The target is an aspartyl protease from Adonisia turfae.

Target sequence: MAKDSTVAVATAPVAATATGVARVPIIQRRGGTPVIAVNFNGRRYPMILDTGASHTHITRAMANDLGINVVGQASVATASNSRAVVDVGYVESISVGNITHRNLPVSIGDAVPIGLLGNDVYKNFDVILQVNSVEFRPR

Starting nanobody, numbered sequentially along the chain: EVQLVESGGGLVQAGESLRLSCAASGSTSSIRSWGWYRQPPGKQREGVAAINRGSAGFYAESVKGRFAISKANAKNTVYLQMNSLRPEDTAVYYCKVNLPGSSYWGQGTQVTVSS

Here is the predicted structure of the unmutated complex.
């Protein structure tokens, strides 16, 4: 059974449960990796769910749209290069499902075409991939 | 439109303090964040400090513990308290504000720290 709903997935409501489990629709996949909508300062952005990333990364276009000031740089390891330098700024609010972080440090750059949602957001949750959704279960 | 007026720059000796001010006027109710940047002689402009709508300040590593950003919401003014100044802090300091879809810069104020 194929469920190809690329047009409709982005409009599905975010489900929250009484137990703190959040189900978030997958709006597309990039190379098999889920893309989900994440709220930054109340605005929705497509983000790659990257369980291999320790920190959340946003594009420079996102940083400009969000009004993120650069206040530093960090050296990060990359798969293709041992070290890269990225700008660092702080996001007032990040939320996905009923997970919320305030004043989260994010790296800023154009290494990927959209942002990467890193472990810093969901480190206290088990991440469960389903056919059309991602569940975040408190540990 | 937002207009920014920076003040408080000057010439000081190492170890002294300065307080920069950035007063915003115009359509200020939509401002989402404020930042201080600096451009040292012959170098690229770099971020120094930032504050969002909350009260928490964020700082470049080179100024942590010496500089403090704050804002007076009733006056639409952001401050940068600069303590224990060093010659390396010599730069033109710029205020920036960010709104949805736009940003505005001040014209800059010179800070010179002599040894």
């Amino acid at each position: 059974m194929a469920k190809d709903s690329t047009v409709a997935v982005a409009t599905a409501p975010v489900a929250a449960t009484a137990t703190g489990v959040a189900r978030v629709p997958i709006i597309q996949r990039r190379g098999g990796t889920p893309v989900i909508a994440v709220n930054f300062n109340g605005r929705r952005y497509p983000m790659i769910l990257d369980t291999g990333a320790s920190h959340t990364h946003i594009t420079r276009a996102m940083a400009n749209d969000l009004g993120i000031n650069v206040v530093g740089q960090a050296s990060v390891a990359t798969a293709s290069n041992s070290r890269a330098v990225v700008d660092v700024g702080y996001v007032e609010s990040i939320s996905v499902g009923n997970i919320t972080h305030r004043n989260l440090p994010v790296s800023i750059g154009d290494a990927v075409p959209i942002g990467l949602l890193g472990n810093d957001v969901y480190k206290n949750f088990d991440v469960i991939l389903q056919v059309n959704s991602v569940e975040f279960r408190p540990r | 439109e937002v207009q920014l007026v920076e003040s408080g720059g000057g010439l000081v000796q190492a170890g002294e303090s300065l307080r920069l001010s950035c007063a915003a006027s115009g359509s200020t109710s939509s401002i989402r964040s404020w930042g201080w940047y600096r451009q040292p002689p012959g170098k690229q402009r770099e971020g120094v400090a930032a504050i969002n709508r909350g009260s928490a300040g964020f700082y470049a590593e080179s100024v942590k513990g010496r500089f403090a950003i704050s804002k007076a919401n009733a006056k639409n003014t952001v401050y940068l308290q600069m303590n224990s100044l060093r010659p390396e802090d010599t730069a033109v300091y710029y205020c920036k504000v960010n709104l949805p879809g736009s940003s505005y810069w001040g014209q800059g104020t010179q800070v010179t720290v002599s040894s």

Every structure and binding outcome described here is a computational prediction, not a measurement.

The first design carries R53P+Y59H in the binder's CDR2, where R53 has no stable target contact and Y59 grazes target V71. Predicted binding is weakened relative to the starting sequence, which remains the working design. P53 rests against target E92, H59 still grazes V71, and binder N52 gains a hydrogen bond to the backbone of target Y90. These contacts do not explain the loss, though proline may restrict the loop.

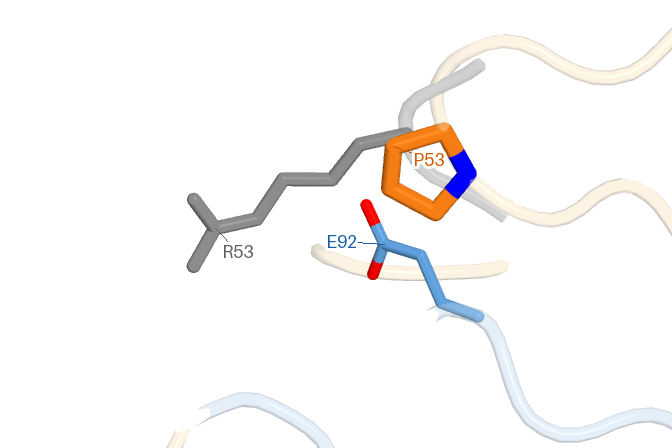
R53P near target E92, with the old side chain gray, the new one orange and target residues blue. Each close-up shows one of several predicted models, with close polar atoms joined by dashes; some don't hold up in repeat predictions, and the text doesn't count them.

W34Y+K96H alters two binder residues at target N69: W34 in CDR1 makes a backbone hydrogen bond to it, and K96 in CDR3 brushes it. The predicted outcome is a large loss of binding. No reliable pose emerges, so any explanation is tentative, but the shorter, more rigid histidine may replace lysine poorly.

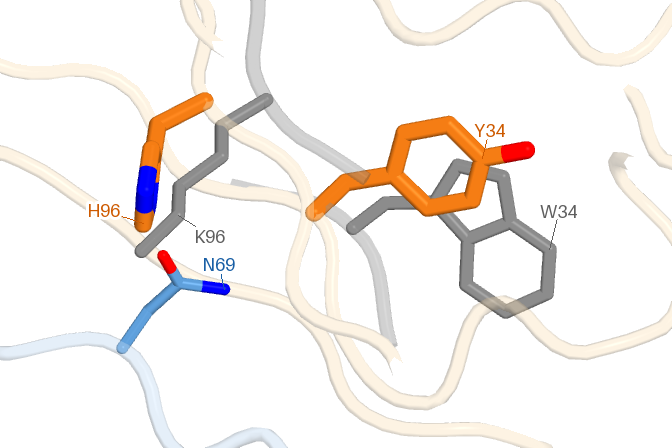
W34Y+K96H beside target N69.

G54K+A56L enlarges two CDR2 residues, of which G54 has no lasting contact and A56 lightly touches target N103. Compared with the working design, it produces looser predicted binding. The pose shifts: L56 meets target T11 and binder F58 meets target V71, while K54 finds no partner. Binder W34 loses its hydrogen bond to target N69, suggesting that the added bulk displaces the binder.

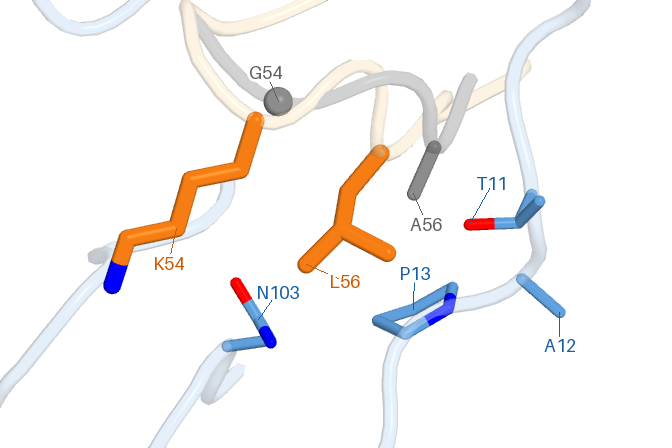
G54K+A56L with target T11, A12, P13 and N103.

In Y59G+N98A+S103N, binder Y59 starts out grazing target V71, N98 lies against target G67 and hydrogen-bonds to N69, and S103 has no regular partner. This variant is predicted to bind more avidly and becomes the working design. A98 keeps only the G67 contact, G59 skims target V9, A10 and V71, and the binder's new N103 skims target N64.

In the shifted pose, binder R32 lies against target G67 and forms a salt bridge with E92. Binder S33 trades its hydrogen bond to G67 for a backbone bond to N69, while W34 loses its N69 bond and A50 loosens its contact there. Smaller side chains may allow this reseating, but no single swap can be credited.

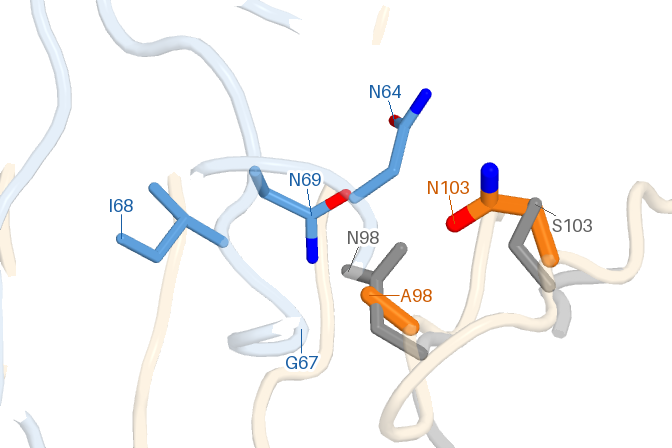
N98A+S103N with target N64, G67, I68 and N69.

W34Y+P100R replaces binder W34, now only brushing target N69, and CDR3 residue P100, which skims target R43, N64, D65 and G67. The pair renders the binder more potent in the prediction and is carried forward. Y34 still brushes N69, while R100 hydrogen-bonds to the backbone of target N41 and lies along R43 despite their like charges. Binder R32 gains a bond to the backbone of target L66, and binder N52 exchanges its bond to target N103 for one to the Y90 backbone. Arginine's reach plausibly helps. Tyrosine is tolerated at 34 here, casting suspicion on K96H in the earlier pairing.

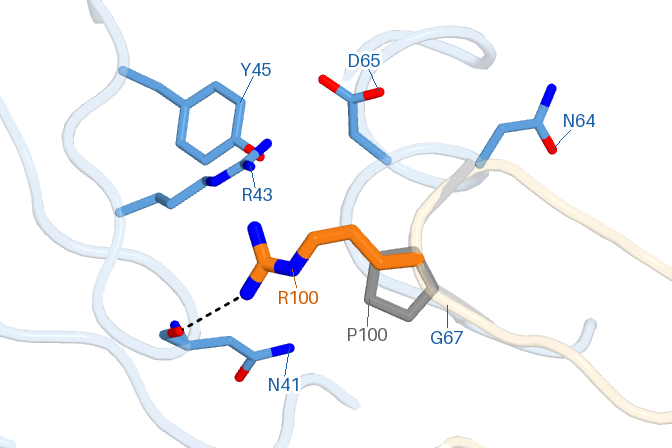
P100R with target N41, R43, Y45, N64, D65 and G67.

A50L+G101N changes binder A50, which lightly touches target N69 and V71, and G101, which shares a backbone hydrogen bond with target helix residue N64. Predicted binding is greatly weakened relative to the working design. The model cannot place the binder with confidence. Leucine may be too large for the space beside N69 and V71, though the swaps are not separated.

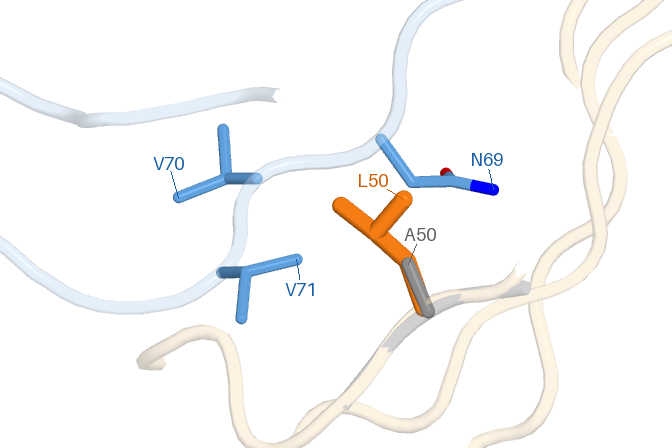
A50L overlaid on the working design's pose, with target N69, V70 and V71.

S55T+K96E involves binder S55, at the fringe of target N103, and K96, which now hydrogen-bonds to target N69. The computed outcome is a large loss of binding, without a dependable pose. Glutamate reverses the charge and cannot donate lysine's hydrogen bond. Both replacements of K96 accompany severe losses, which suggests that the lysine matters.

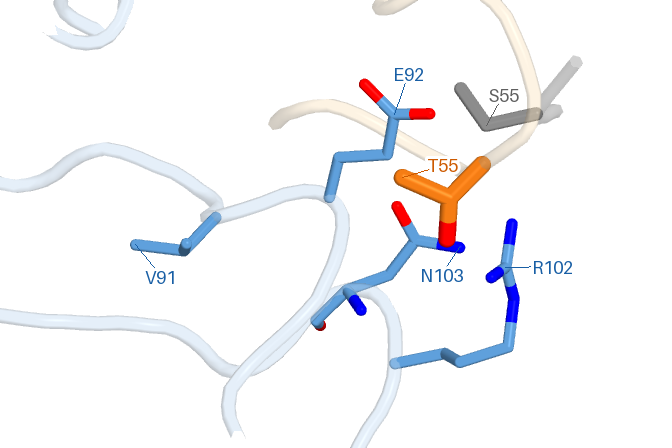
S55T overlaid on the working design's pose, with target V91, E92, R102 and N103.

F58I+G101N swaps the CDR2 ring that covers target V71, Y90 and N103, along with the glycine bonded to target N64. It produces looser predicted binding than the working design. The pose shifts, and I58 retains only Y90. N101 keeps the N64 bond and adds hydrogen bonds to target D65, with which binder R100 forms a salt bridge, but binder R32 leaves target G67. The new polar contacts apparently do not offset the lost packing. Because N101 allows a pose here, A50L is the likelier source of the earlier severe loss.

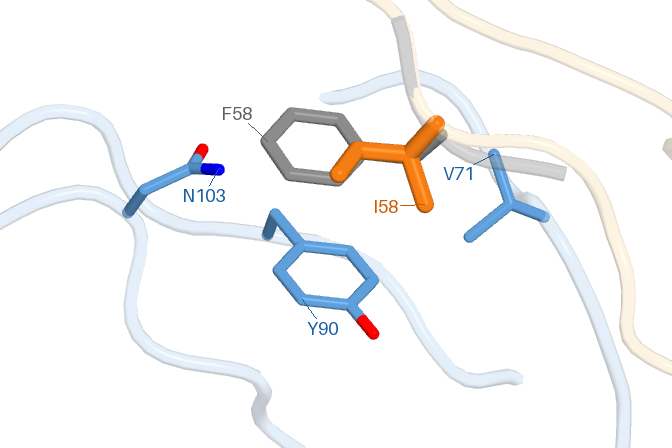
F58I with target V71, Y90 and N103.

In S33T+G59A+G101L, binder S33 initially holds target N69 through two hydrogen bonds, G59 grazes target V71, and G101 bonds to target N64. The variant is expected to bind less avidly than the working design. T33 keeps just one N69 bond, A59 still grazes V71, and L101 gives up N64, merely brushing target R43. Binder N52 regains its bond to target N103, but R32 and R100 no longer nestle against target G67 and R43, respectively. The lost backbone bonds are a plausible cause.

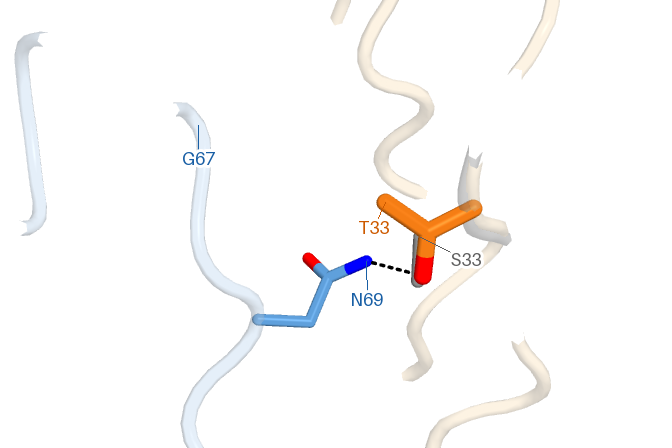
S33T with target G67 and N69.

Y34H+R53K+G101D alters binder Y34 and R53, in light contact with target N69 and E92 respectively, and G101, the partner of target N64. It renders the binder less potent in the model. All three contacts persist, but D101 sits close to target D65, so repulsion between the carboxylates may be responsible.

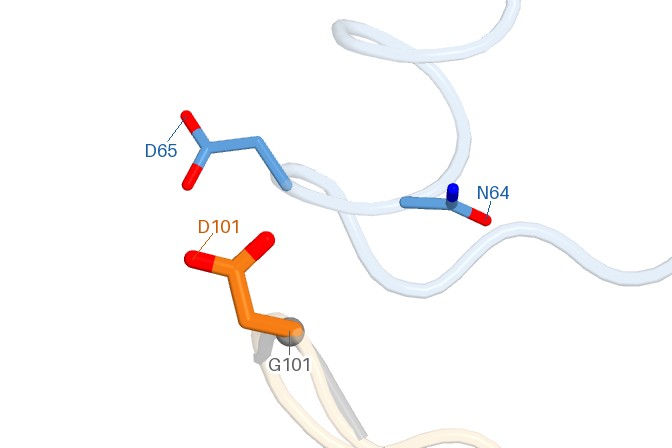
G101D with target N64 and D65.

R32G+F58I replaces two well-connected binder residues. R32 touches target N41 and G67, bonds to the L66 backbone and pairs with E92, while F58 spans target V71, Y90 and N103. Predicted binding is greatly weakened. G32 only grazes E92, and I58 keeps only Y90. In the shifted pose, binder R53 takes over the E92 salt bridge and N52 and S55 engage target N103, but S33 loses its backbone bond to target N69 and Y37 its packing against target V70. The substitute salt bridge seems unable to replace R32's broader hold.

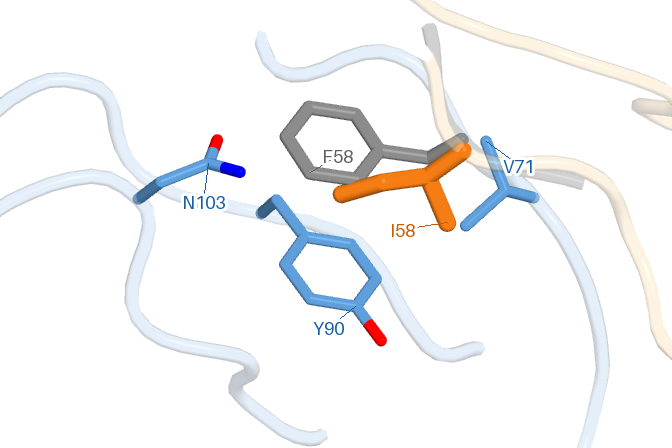
F58I with target V71, Y90 and N103.

S33K+R100L+N103R changes binder S33, doubly bonded to target N69; R100, which engages target N41 and R43; and the binder's N103, which skims target N64. The predicted outcome is a large loss of binding, and the binder's placement is uncertain. Lysine may not fit where serine does, and leucine lacks arginine's hydrogen-bond donors.

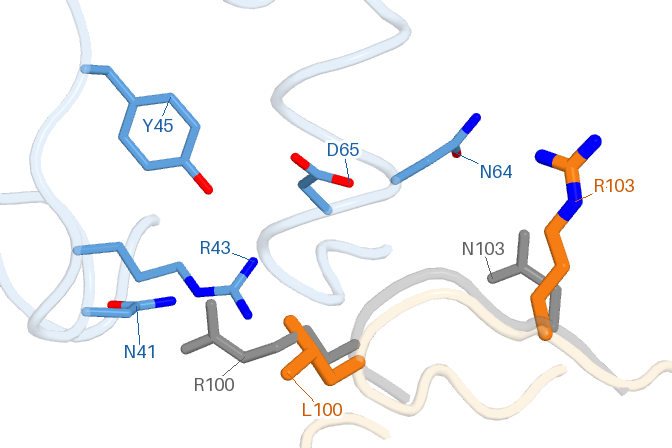
R100L+N103R overlaid on the working design's pose, with target N41, R43, Y45, N64 and D65.

R32N+F58I+G59I revisits binder R32, the salt-bridge partner of target E92; F58, lying across target V71, Y90 and N103; and G59, which grazes V71. It produces much looser predicted binding than the working design. N32 retains target L66 and G67 but loses N41 and the salt bridge. I58 holds V71 and Y90 without N103, and I59 adds nothing. F58I fares worse in both designs that also replace R32, pointing to a need for a long, positive side chain at 32.

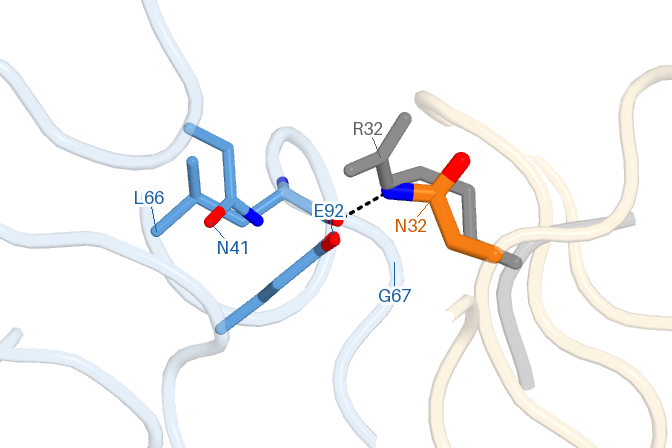
R32N with target N41, L66, G67 and E92.

I31A+S55G trims binder I31 in CDR1, which has no stable contact, and S55 in CDR2, which brushes target N103. The variant is predicted to bind more avidly and becomes the working design. Neither new residue holds the target, but binder S33 bonds to the backbone of target G67, G54's backbone bonds to E92, and K96 settles against N69. Binder R32 and N52 lose their bonds to the target L66 and Y90 backbones. The benefit is probably indirect, perhaps from letting the loops settle differently.

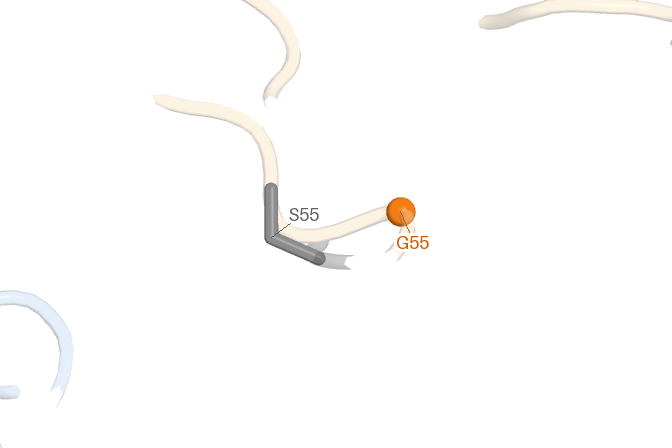
S55G, with no target residue near enough to be drawn.

S33N+Y34S+I51T changes binder S33, bonded to target G67 and N69; Y34, which brushes N69; and I51, which has no lasting contact. It renders the binder far less potent in the prediction. N33 keeps G67 but loses both N69 bonds, S34 makes one through its backbone, and T51 stays off the target. Binder R32 loses target G67 and the E92 salt bridge, and A60 loses its close contact with target V71. A larger residue at 33 may unsettle this part of the interface.

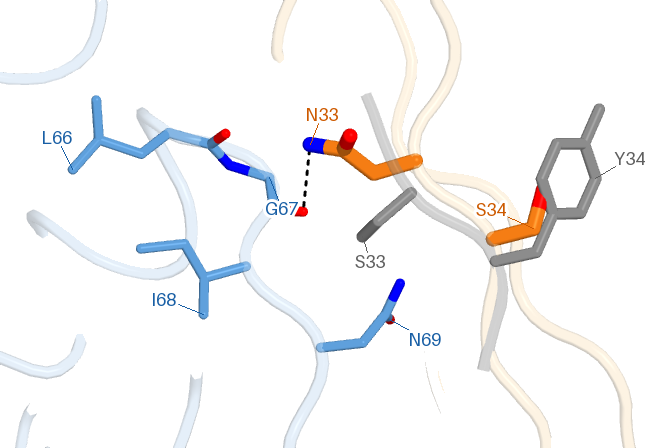
S33N+Y34S with target L66, G67, I68 and N69.

The best design overall carries I31A+W34Y+S55G+Y59G+N98A+P100R+S103N. It has a confidently modelled interface and is predicted to bind far better than the starting nanobody.

Final sequence: EVQLVESGGGLVQAGESLRLSCAASGSTSSARSYGWYRQPPGKQREGVAAINRGGAGFGAESVKGRFAISKANAKNTVYLQMNSLRPEDTAVYYCKVALRGSNYWGQGTQVTVSS

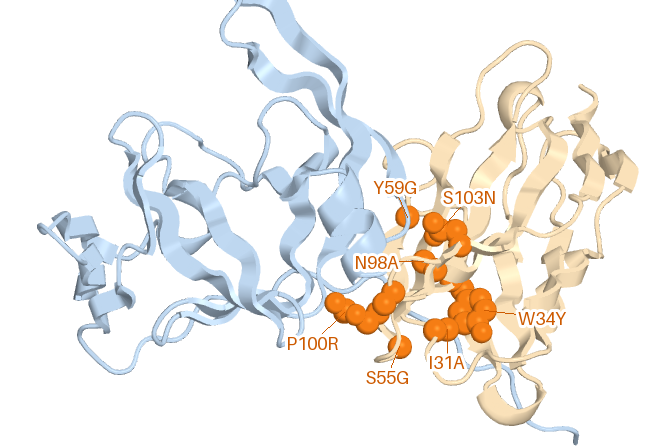
The final complex, with the target pale blue, the binder pale orange and the changed side chains as orange spheres.

The predictions favor a binder that grips the target's G67–G72 stretch, with hydrogen bonds converging on N69 from a small S33, an aromatic Y37 and a long, positive K96. Binder G47 adds a backbone bond to target G72, and small alanines at 60 and 98 fit against V71 and G67. Around this core, the models prefer arginine at 32 to pair with target E92 and an aromatic ring at 58 to cover target V71, Y90 and N103. In CDR3, they favor glycine at 101 for the backbone bond to target N64, and arginine at 100, which in the final design lies along target R43 and forms a salt bridge with D65.

They disfavor enlarging binder positions 33, 50, 54 and 56, replacing R32, F58 or K96, and placing an acidic residue beside target D65. Because every design combines swaps, each of these position-level preferences remains an inference.